The target was an Arm DNA-binding domain-containing protein from Bacteroidota, possibly just one domain of it. Its binding site was a largely hydrophobic surface formed by a helix, neighbouring strands and their loops.

Target sequence: MMKSNQTLAILFWHRKSRVNKNGYAPIICRITIDGLEDEFWTAKKVHIDEWDIEDKRAVKGKDFKTVDSALDTIRVNLDAYFLVLRTQY

Starting 68-residue minibinder: MSKELKKEILKYLSLTSDKERAKEAIEILVLAMKAPLKNYDVIIKISAKKKGDTTNAKAIIYLFKKEQ

Predicted complex (target, then binder):
Amino acid sequence: MMKSNQTLAILFWHRKSRVNKNGYAPIICRITIDGLEDEFWTAKKVHIDEWDIEDKRAVKGKDFKTVDSALDTIRVNLDAYFLVLRTQY
Amino acid sequence: MSKELKKEILKYLSLTSDKERAKEAIEILVLAMKAPLKNYDVIIKISAKKKGDTTNAKAIIYLFKKEQ
């Protein structure tokens, strides 16, 4: 049972300021709770031409499904852990 | 003779501040997401203990190093 009104927002974004020589840049996950936020590297890099900004997912490239699956897994795990933390009594 | 167990205890919260709870939750979530990248499995437990009119809650993160 939950009495807190805190919610978890999750955003994946492409950090193009860190593009490497091969055109790949890291995918960063930002989490926000109650106006406070932090970020972490998802351990995935995607070519600058192969990230869909509107849909916030990898597209094209031979590995795009693996990247998108990893991001989905992160989202599911974050939601599950956040639910555990919200249940305080 | 087996897997090394690392235990980290993170206190989750004063009941008097939503901002402090949010900050601690963010730290725990980021840690839980980073642990698998270093071959750790994660288990999170929350415990609460009443003392008079006050409830104290703690979040405990258990990290298990994978052997592969």
């Amino acid at each position: 049972m939950m009495k807190s009104n805190q919610t978890l927002a999750i955003l994946f974004w492409h950090r193009k300021s860190r593009v490497n020589k091969n055109g790949y840049a890291p995918i960063i996950c930002r989490i926000t709770i109650d106006g406070l936020e932090d970020e972490f590297w998802t351990a995935k890099k995607v070519h600058i031409d192969e990230w869909d900004i509107e849909d916030k997912r990898a597209v094209k490239g031979k590995d795009f499904k693996t990247v998108d699956s990893a991001l989905d897994t992160i989202r599911v795990n974050l939601d599950a852990y956040f639910l555990v933390l919200r249940t305080q009594y | 003779m087996s897997k090394e167990l690392k235990k980290e205890i993170l206190k989750y919260l004063s009941l008097t501040s939503d901002k402090e709870r949010a900050k601690e939750a963010i730290e725990i979530l980021v840690l839980a997401m980073k642990a698998p990248l270093k071959n750790y499995d994660v288990i999170i437990k929350i415990s609460a203990k009443k003392k008079g009119d006050t409830t104290n809650a703690k979040a405990i993160i258990y990290l298990f190093k994978k052997e592969q």

All structures and outcomes here were computed predictions, and none was checked at the bench.

At the start, the binder's first helix laid Ile26, Leu29, Val30 and Met33 across the site, while Ile44 and Ile46 on its second strand met the target's helix. A script chose swaps in the binder, applying each round's to the best design so far, the incumbent.

## Round 1: p.Leu15Tyr

The thing to know about p.Leu15Tyr is that it left predicted binding about the same. In this binder loop, leucine had no steady partner, whereas tyrosine reached the target's Tyr89. Other contacts came and went, perhaps cancelling the gain, and the starting design stayed.

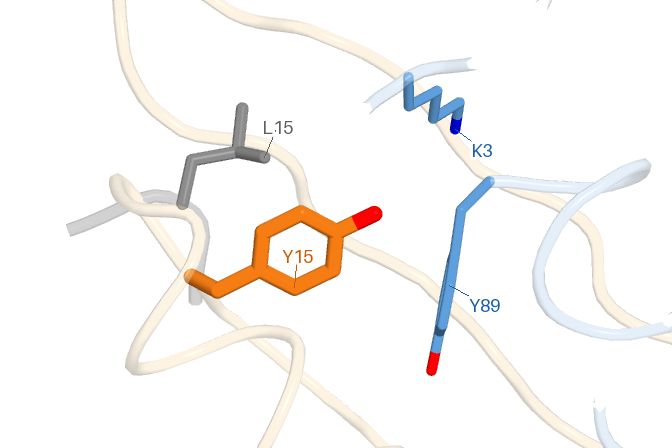
The p.Leu15Tyr swap near target Lys3 and Tyr89 (blue), old side chain gray and new orange, with the old binder laid onto the new pose. These views use one predicted model apiece and draw its polar contacts as dashes; some don't hold up in repeat predictions, and the text doesn't count them.

## Round 2: p.Ala22Ile and p.Ile28Thr

Together, p.Ala22Ile and p.Ile28Thr yielded a binder predicted to grip less firmly than the incumbent. On the first helix, Ala22 had rested against target Ile33, and Ile28 against target Leu85. The variant could not be placed reliably, so crowding at 22 and lost hydrophobic surface at 28 were only guesses.

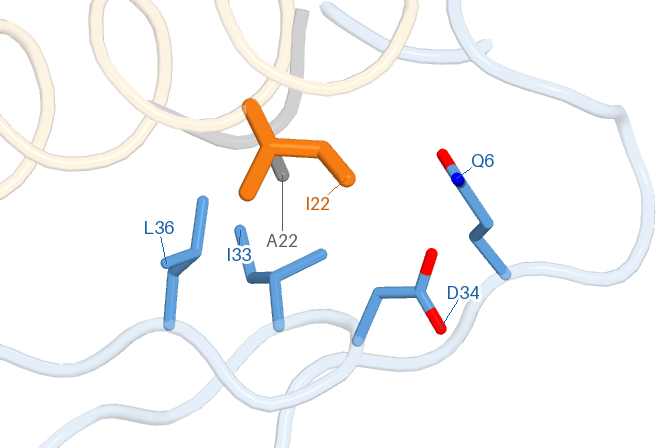
The p.Ala22Ile swap with target Gln6, Ile33, Asp34 and Leu36.

## Round 3: p.Leu15Gln and p.Met33Gly

With p.Leu15Gln and p.Met33Gly, computed affinity seemed far lower than the incumbent's, and no dependable pose emerged. Loop residue Leu15 had lacked a steady contact, but Met33 had nestled among target Phe40, Asn77, Leu78 and Tyr81. Glycine removes that side chain and tends to loosen helices, making it the likelier culprit, though it was not tested alone.

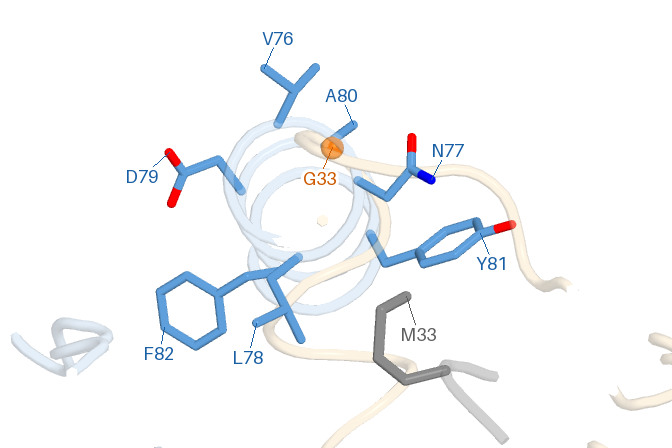
The p.Met33Gly swap laid onto the earlier pose, near target Asn77, Leu78 and Tyr81.

## Round 4: p.Ser14Lys

The main point about p.Ser14Lys is that it strengthened the modelled interaction, giving a new incumbent. Neither side chain at this first-strand position steadily touched the target. Elsewhere, binder Leu15 and Lys50 picked up target Tyr89, and binder Lys34 met target Phe40, so the benefit was probably indirect.

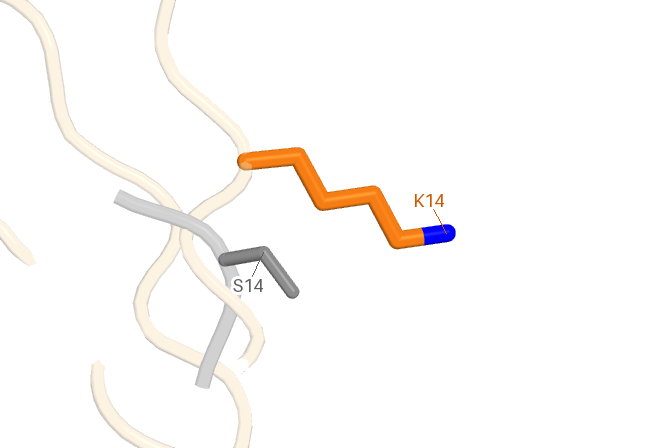
The p.Ser14Lys swap, with no target residue close enough to draw.

## Round 5: p.Leu37Ile and p.Ala57Tyr

Combining p.Leu37Ile and p.Ala57Tyr gave a looser predicted grip than the incumbent's. On the helix, Ile37 lost leucine's contact with target Ala43. On the third strand, Ala57 had sat against target Tyr89, yet the larger tyrosine only grazed that residue and Gln88. Either loss of fit could have been responsible.

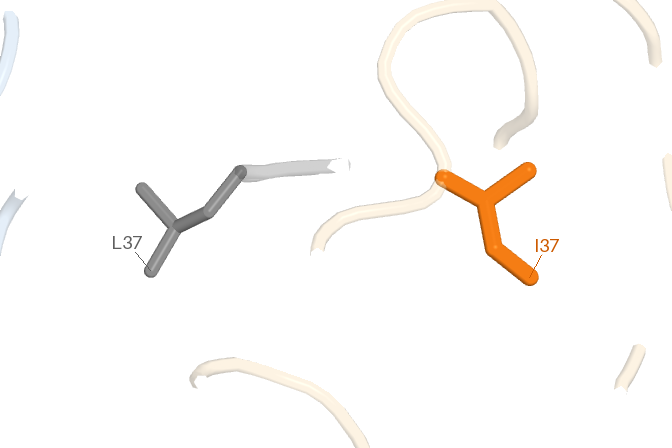
The p.Leu37Ile swap, old binder laid onto the new pose, with no target residue in drawing range.

## Round 6: p.Ala25Trp

Seemingly, the p.Ala25Trp variant's predicted affinity was far below the incumbent's. This helix alanine had only brushed target Ile33, Leu85 and Tyr89. Tryptophan pressed against those plus Gln6, Phe82 and Arg86, while binder Thr55 lost its hydrogen bond to the backbone of target Tyr89. Despite its added contacts, the rigid ring may have been too bulky for the space.

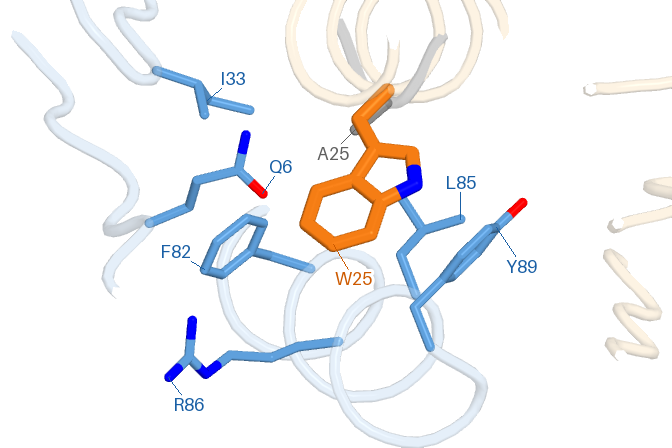
The p.Ala25Trp swap among target Gln6, Ile33, Phe82, Leu85, Arg86 and Tyr89.

## Round 7: p.Ile28Leu

What mattered about p.Ile28Leu is that it greatly weakened the predicted interaction. Ile28 had leaned from the helix onto target Leu85, and with leucine the binder had no trustworthy placement. The two are equally large and similarly hydrophobic, so branching may have mattered, but the contacts did not explain so large a drop.

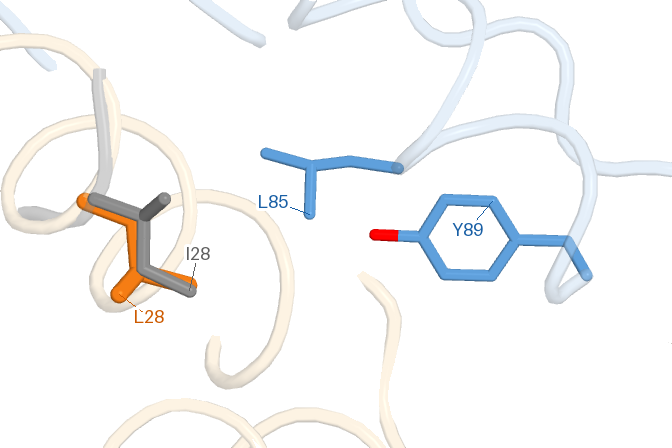
The p.Ile28Leu swap beside target Leu85 and Tyr89.

## Round 8: p.Arg21Leu and p.Ile46Val

The pair p.Arg21Leu and p.Ile46Val produced a binder expected to hold less firmly than the incumbent. Helix residue Arg21 had lain against target Tyr89 and hydrogen-bonded to its backbone; leucine, whose side chain cannot donate that bond, met target Met1 instead. On the second strand, the shorter Val46 kept target Gln88 and Tyr89 but lost Leu85. A new salt bridge from binder Asp18 to target Lys3 evidently did not compensate.

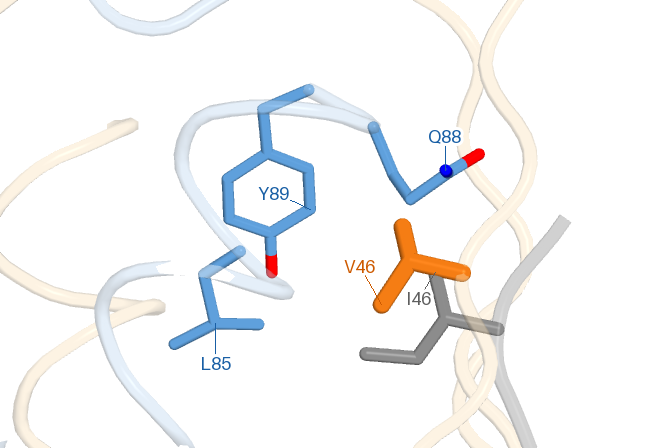
The p.Ile46Val swap with target Leu85, Gln88 and Tyr89.

## Round 9: p.Pro36Leu and p.Ser47Thr

With p.Pro36Leu and p.Ser47Thr, modelled affinity came out higher, and both joined Lys14 in the incumbent. Binder Leu36 reached target Asn77 and Tyr81, where proline had made no steady contact, while strand position 47 gave up a faint touch on target Gln88. Binder Val42 also gained a backbone hydrogen bond to target Tyr81. Leucine plausibly suited both the helix and that aromatic ring, although the swaps were not separated.

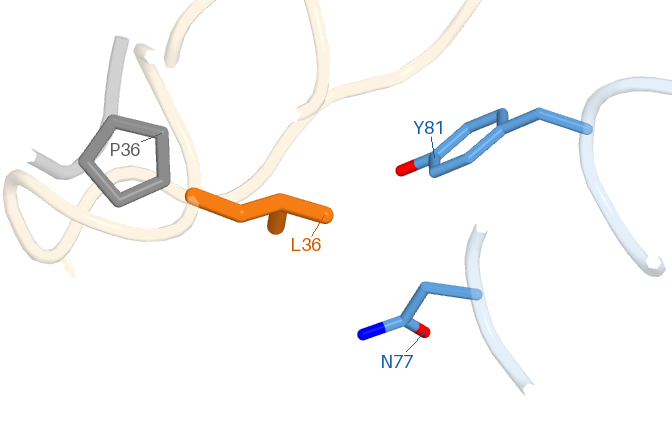
The p.Pro36Leu swap beside target Asn77 and Tyr81.

## Round 10: p.Arg21Lys and p.Met33Tyr

The thing to know about p.Arg21Lys with p.Met33Tyr is that predicted binding weakened sharply. Lys21 preserved the packing against target Tyr89. Tyr33 kept target Phe40, touched Ile74 and hydrogen-bonded to the Thr42 backbone, but abandoned Asn77, Leu78 and Tyr81. A stiff ring probably could not follow the target's helix as flexible methionine had, though Lys21 may have contributed.

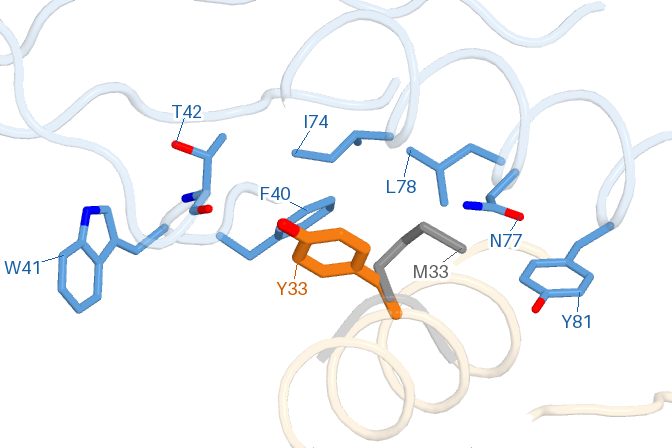
The p.Met33Tyr swap among target Phe40, Thr42, Ile74, Asn77, Leu78 and Tyr81.

## Round 11: p.Glu24Asp and p.Val30Ile

Making p.Glu24Asp and p.Val30Ile yielded a binder predicted to grip about as firmly as the incumbent, so neither helix swap was kept. The shorter Asp24 lost glutamate's contact with target Tyr89. Ile30 met the same target residues as valine (Ile31, Asp38 and Phe40), so its extra carbon found no new partner.

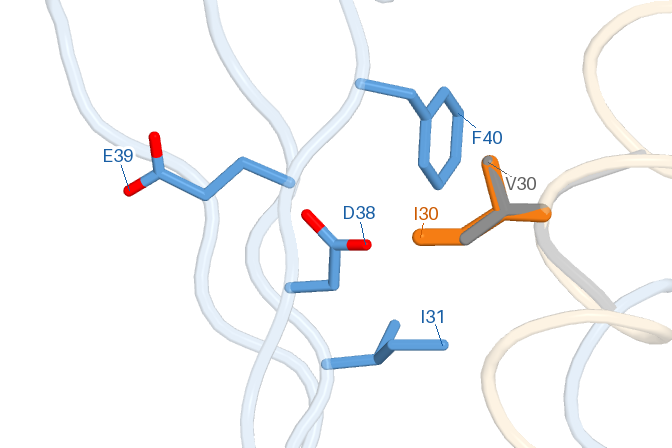
The p.Val30Ile swap with target Ile31, Asp38, Glu39 and Phe40.

## Round 12: p.Val42Ile and p.Ala48Val

Apparently, p.Val42Ile with p.Ala48Val had lower computed affinity than the incumbent. On the second strand, Ile42 retained the backbone hydrogen bond to target Tyr81 but lost valine's packing there. In the following loop, Val48 firmed up a marginal contact with target Gln88, while binder Lys50 left target Tyr89. Extra bulk at either position may have disturbed the strand's seating.

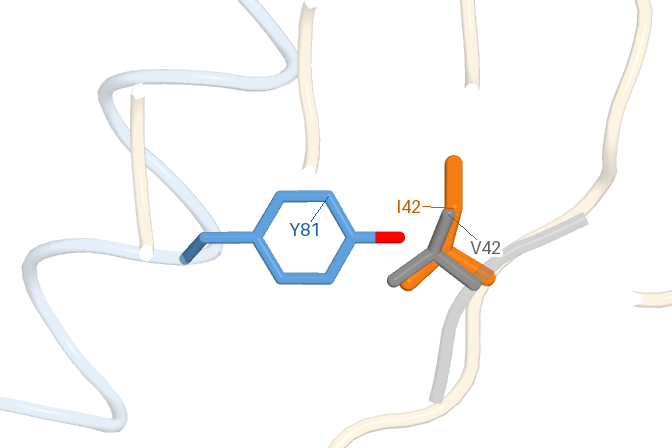
The p.Val42Ile swap next to target Tyr81.

## Round 13: p.Leu29Pro

The upshot of p.Leu29Pro was a much weaker modelled interaction. Leu29 had sat centrally among target Leu8, Ile31, Leu78, Tyr81, Phe82 and Leu85, and proline reached only Tyr81 and Leu85. It probably left that hydrophobic pocket underfilled and, lacking a backbone amide hydrogen, distorted the binder's helix too.

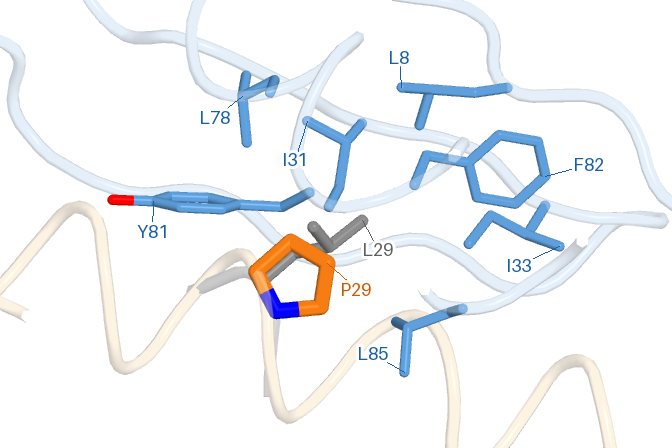
The p.Leu29Pro swap among target Leu8, Ile31, Leu78, Tyr81, Phe82 and Leu85.

## Round 14: p.Ala57Leu

The p.Ala57Leu swap gave a binder expected to grip less firmly than the incumbent. Alanine on the third strand had skimmed target Tyr89, whereas leucine met target Met1. Binder Leu15 and Ile46 both lost target Tyr89, suggesting that bulk here unsettled nearby packing, as it may have in round 5.

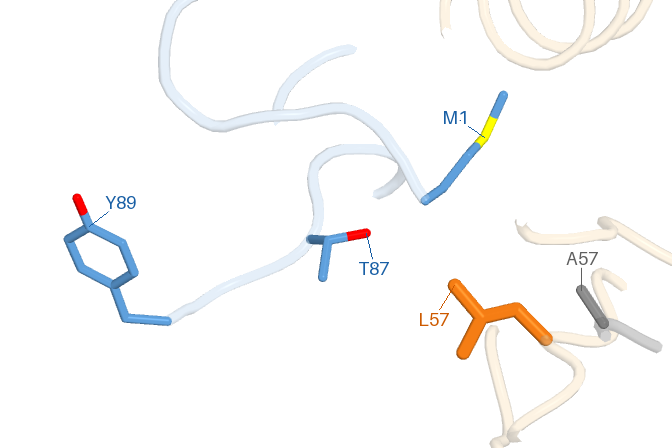
The p.Ala57Leu swap with target Met1, Thr87 and Tyr89.

## Round 15: p.Ala25Gln and p.Ile46Val

Seemingly, p.Ala25Gln with p.Ile46Val had higher predicted affinity than the incumbent, and both were carried forward. Where alanine had scarcely reached, Gln25 hydrogen-bonded to target Gln6 and the Leu85 backbone. Val46 lay against target Val84 and Leu85, giving up isoleucine's contacts with Gln88 and Tyr89.

A slim, flexible amide could plausibly satisfy polar groups in a space where tryptophan had fared badly. Valine had also appeared in the losing pair of round 8, which hinted at glutamine as the source of the gain without proving it.

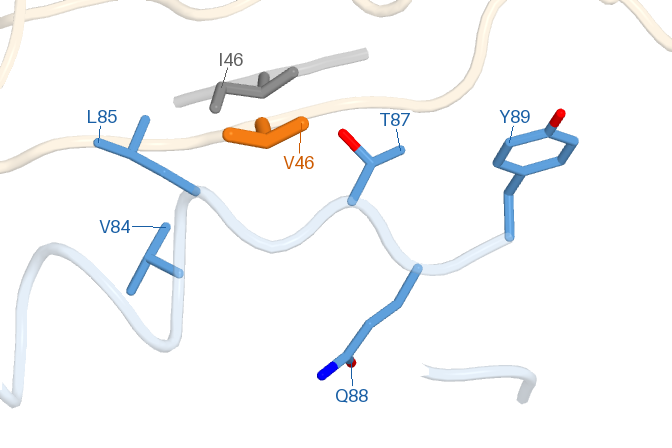
The p.Ile46Val swap with target Val84, Leu85, Thr87, Gln88 and Tyr89.

## Round 16: p.Ile26Ser and p.Ala57Ile

The main point about p.Ile26Ser with p.Ala57Ile is that the predicted interaction weakened. Helix residue Ile26 had covered target Ile31, Ile33, Leu36, Glu37 and Asp38, a strand surface that small, polar serine hardly reached. Ile57 gained target Tyr89, but binder Gln25 lost its bond to target Leu85. Lost hydrophobic cover and added bulk at 57 were both plausible causes.

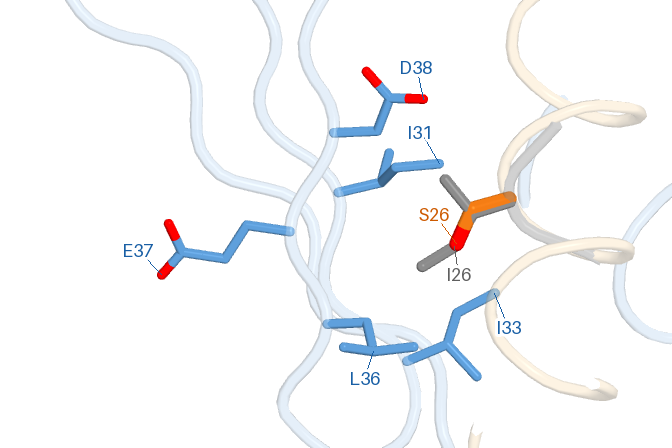
The p.Ile26Ser swap with target Ile31, Ile33, Leu36, Glu37 and Asp38.

## Round 17: p.Thr16Ile

Introducing p.Thr16Ile yielded a looser modelled grip than the incumbent's. Neither residue in this loop steadily contacted the target. Binder Arg21 and Glu24 gained hydrogen bonds to target Tyr89 while binder Leu15 lost its packing there, but these shifts offered no clear explanation.

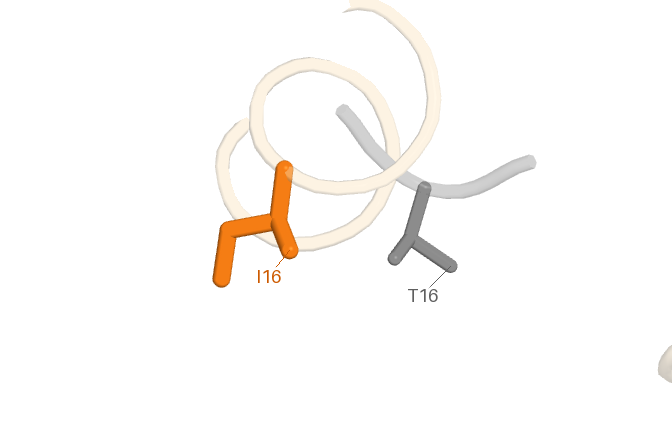
The p.Thr16Ile swap, old binder laid onto the new pose, with no target residue near enough to show.

## Round 18: p.Leu13Pro and p.Val30Ile

With p.Leu13Pro and p.Val30Ile, computed affinity appeared lower than the incumbent's. Pro13 lost leucine's slight touch on target Leu85, while Ile30 added target Ile31 to Asp38 and Phe40. Since Ile30 had been tolerated in round 11, suspicion fell on proline, which could have disrupted backbone pairing in the binder's first strand.

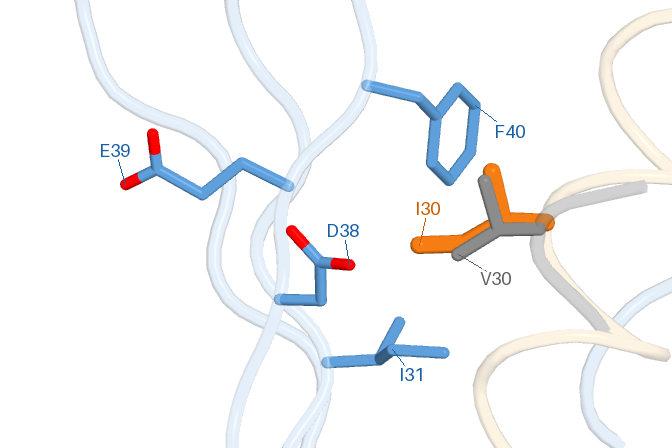
The p.Val30Ile swap beside target Ile31, Asp38, Glu39 and Phe40.

## Round 19: p.Lys23Phe

The thing to know about p.Lys23Phe is that it weakened predicted binding. Both side chains at this helix position merely grazed target Leu36, so a charge was traded for a ring with little to pack against. Binder Met33 also lost target Ile74, though the contacts left the cause uncertain.

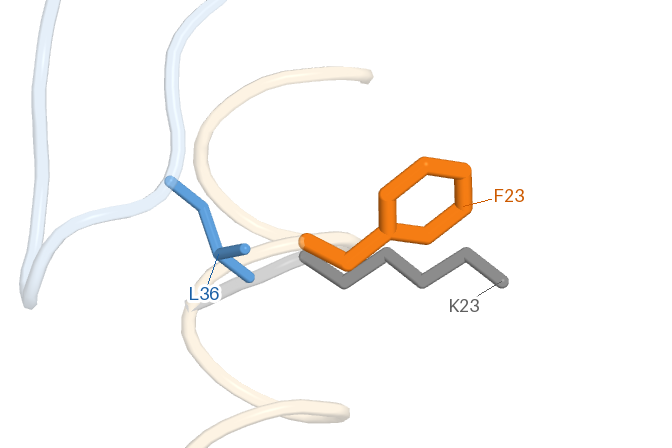
The p.Lys23Phe swap near target Leu36.

## The resulting design

The best design was the one from round 15, carrying p.Ser14Lys, p.Ala25Gln, p.Pro36Leu, p.Ile46Val and p.Ser47Thr. It was predicted to bind far better than the start, with a confidently modelled interface.

Final sequence: MSKELKKEILKYLKLTSDKERAKEQIEILVLAMKALLKNYDVIIKVTAKKKGDTTNAKAIIYLFKKEQ

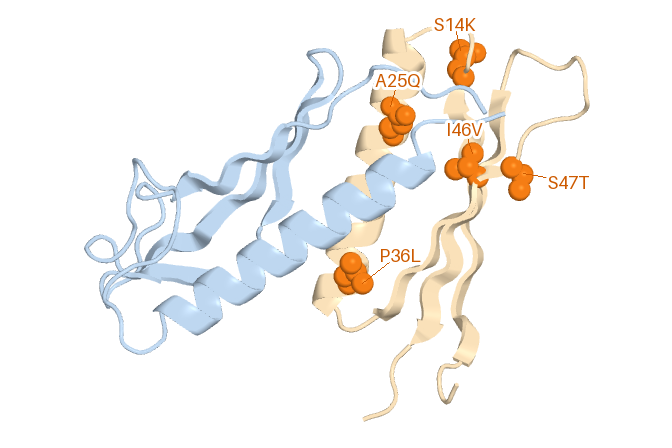
The whole final complex, target pale blue and binder pale orange, with side chains that differ from the start as orange spheres.

The predictions favored a binder helix with a closely fitted hydrophobic face: Leu29 in the central pocket, Ile26 and Val30 on the target's strands, Ile28 against target Leu85, and flexible Met33 between target Phe40 and Leu78. The best design also surrounded target Tyr81 with binder Ala32, Leu36, Val42 and Ile44, and set Val46 against target Val84 and Leu85. Its polar Gln25 bridged target Gln6 and the Leu85 backbone, while Lys14 seemed to help from outside the interface.

They disfavored proline at binder position 29, large rings at 23 or 25, extra bulk at 57, isoleucine at 16 and even leucine at 28. Paired swaps also argued, less directly, against proline at 13, serine at 26, and glycine or tyrosine at 33. In these models, the target rewarded side chains that matched the shape and polarity of the space, and extra contacts alone were a poor guide.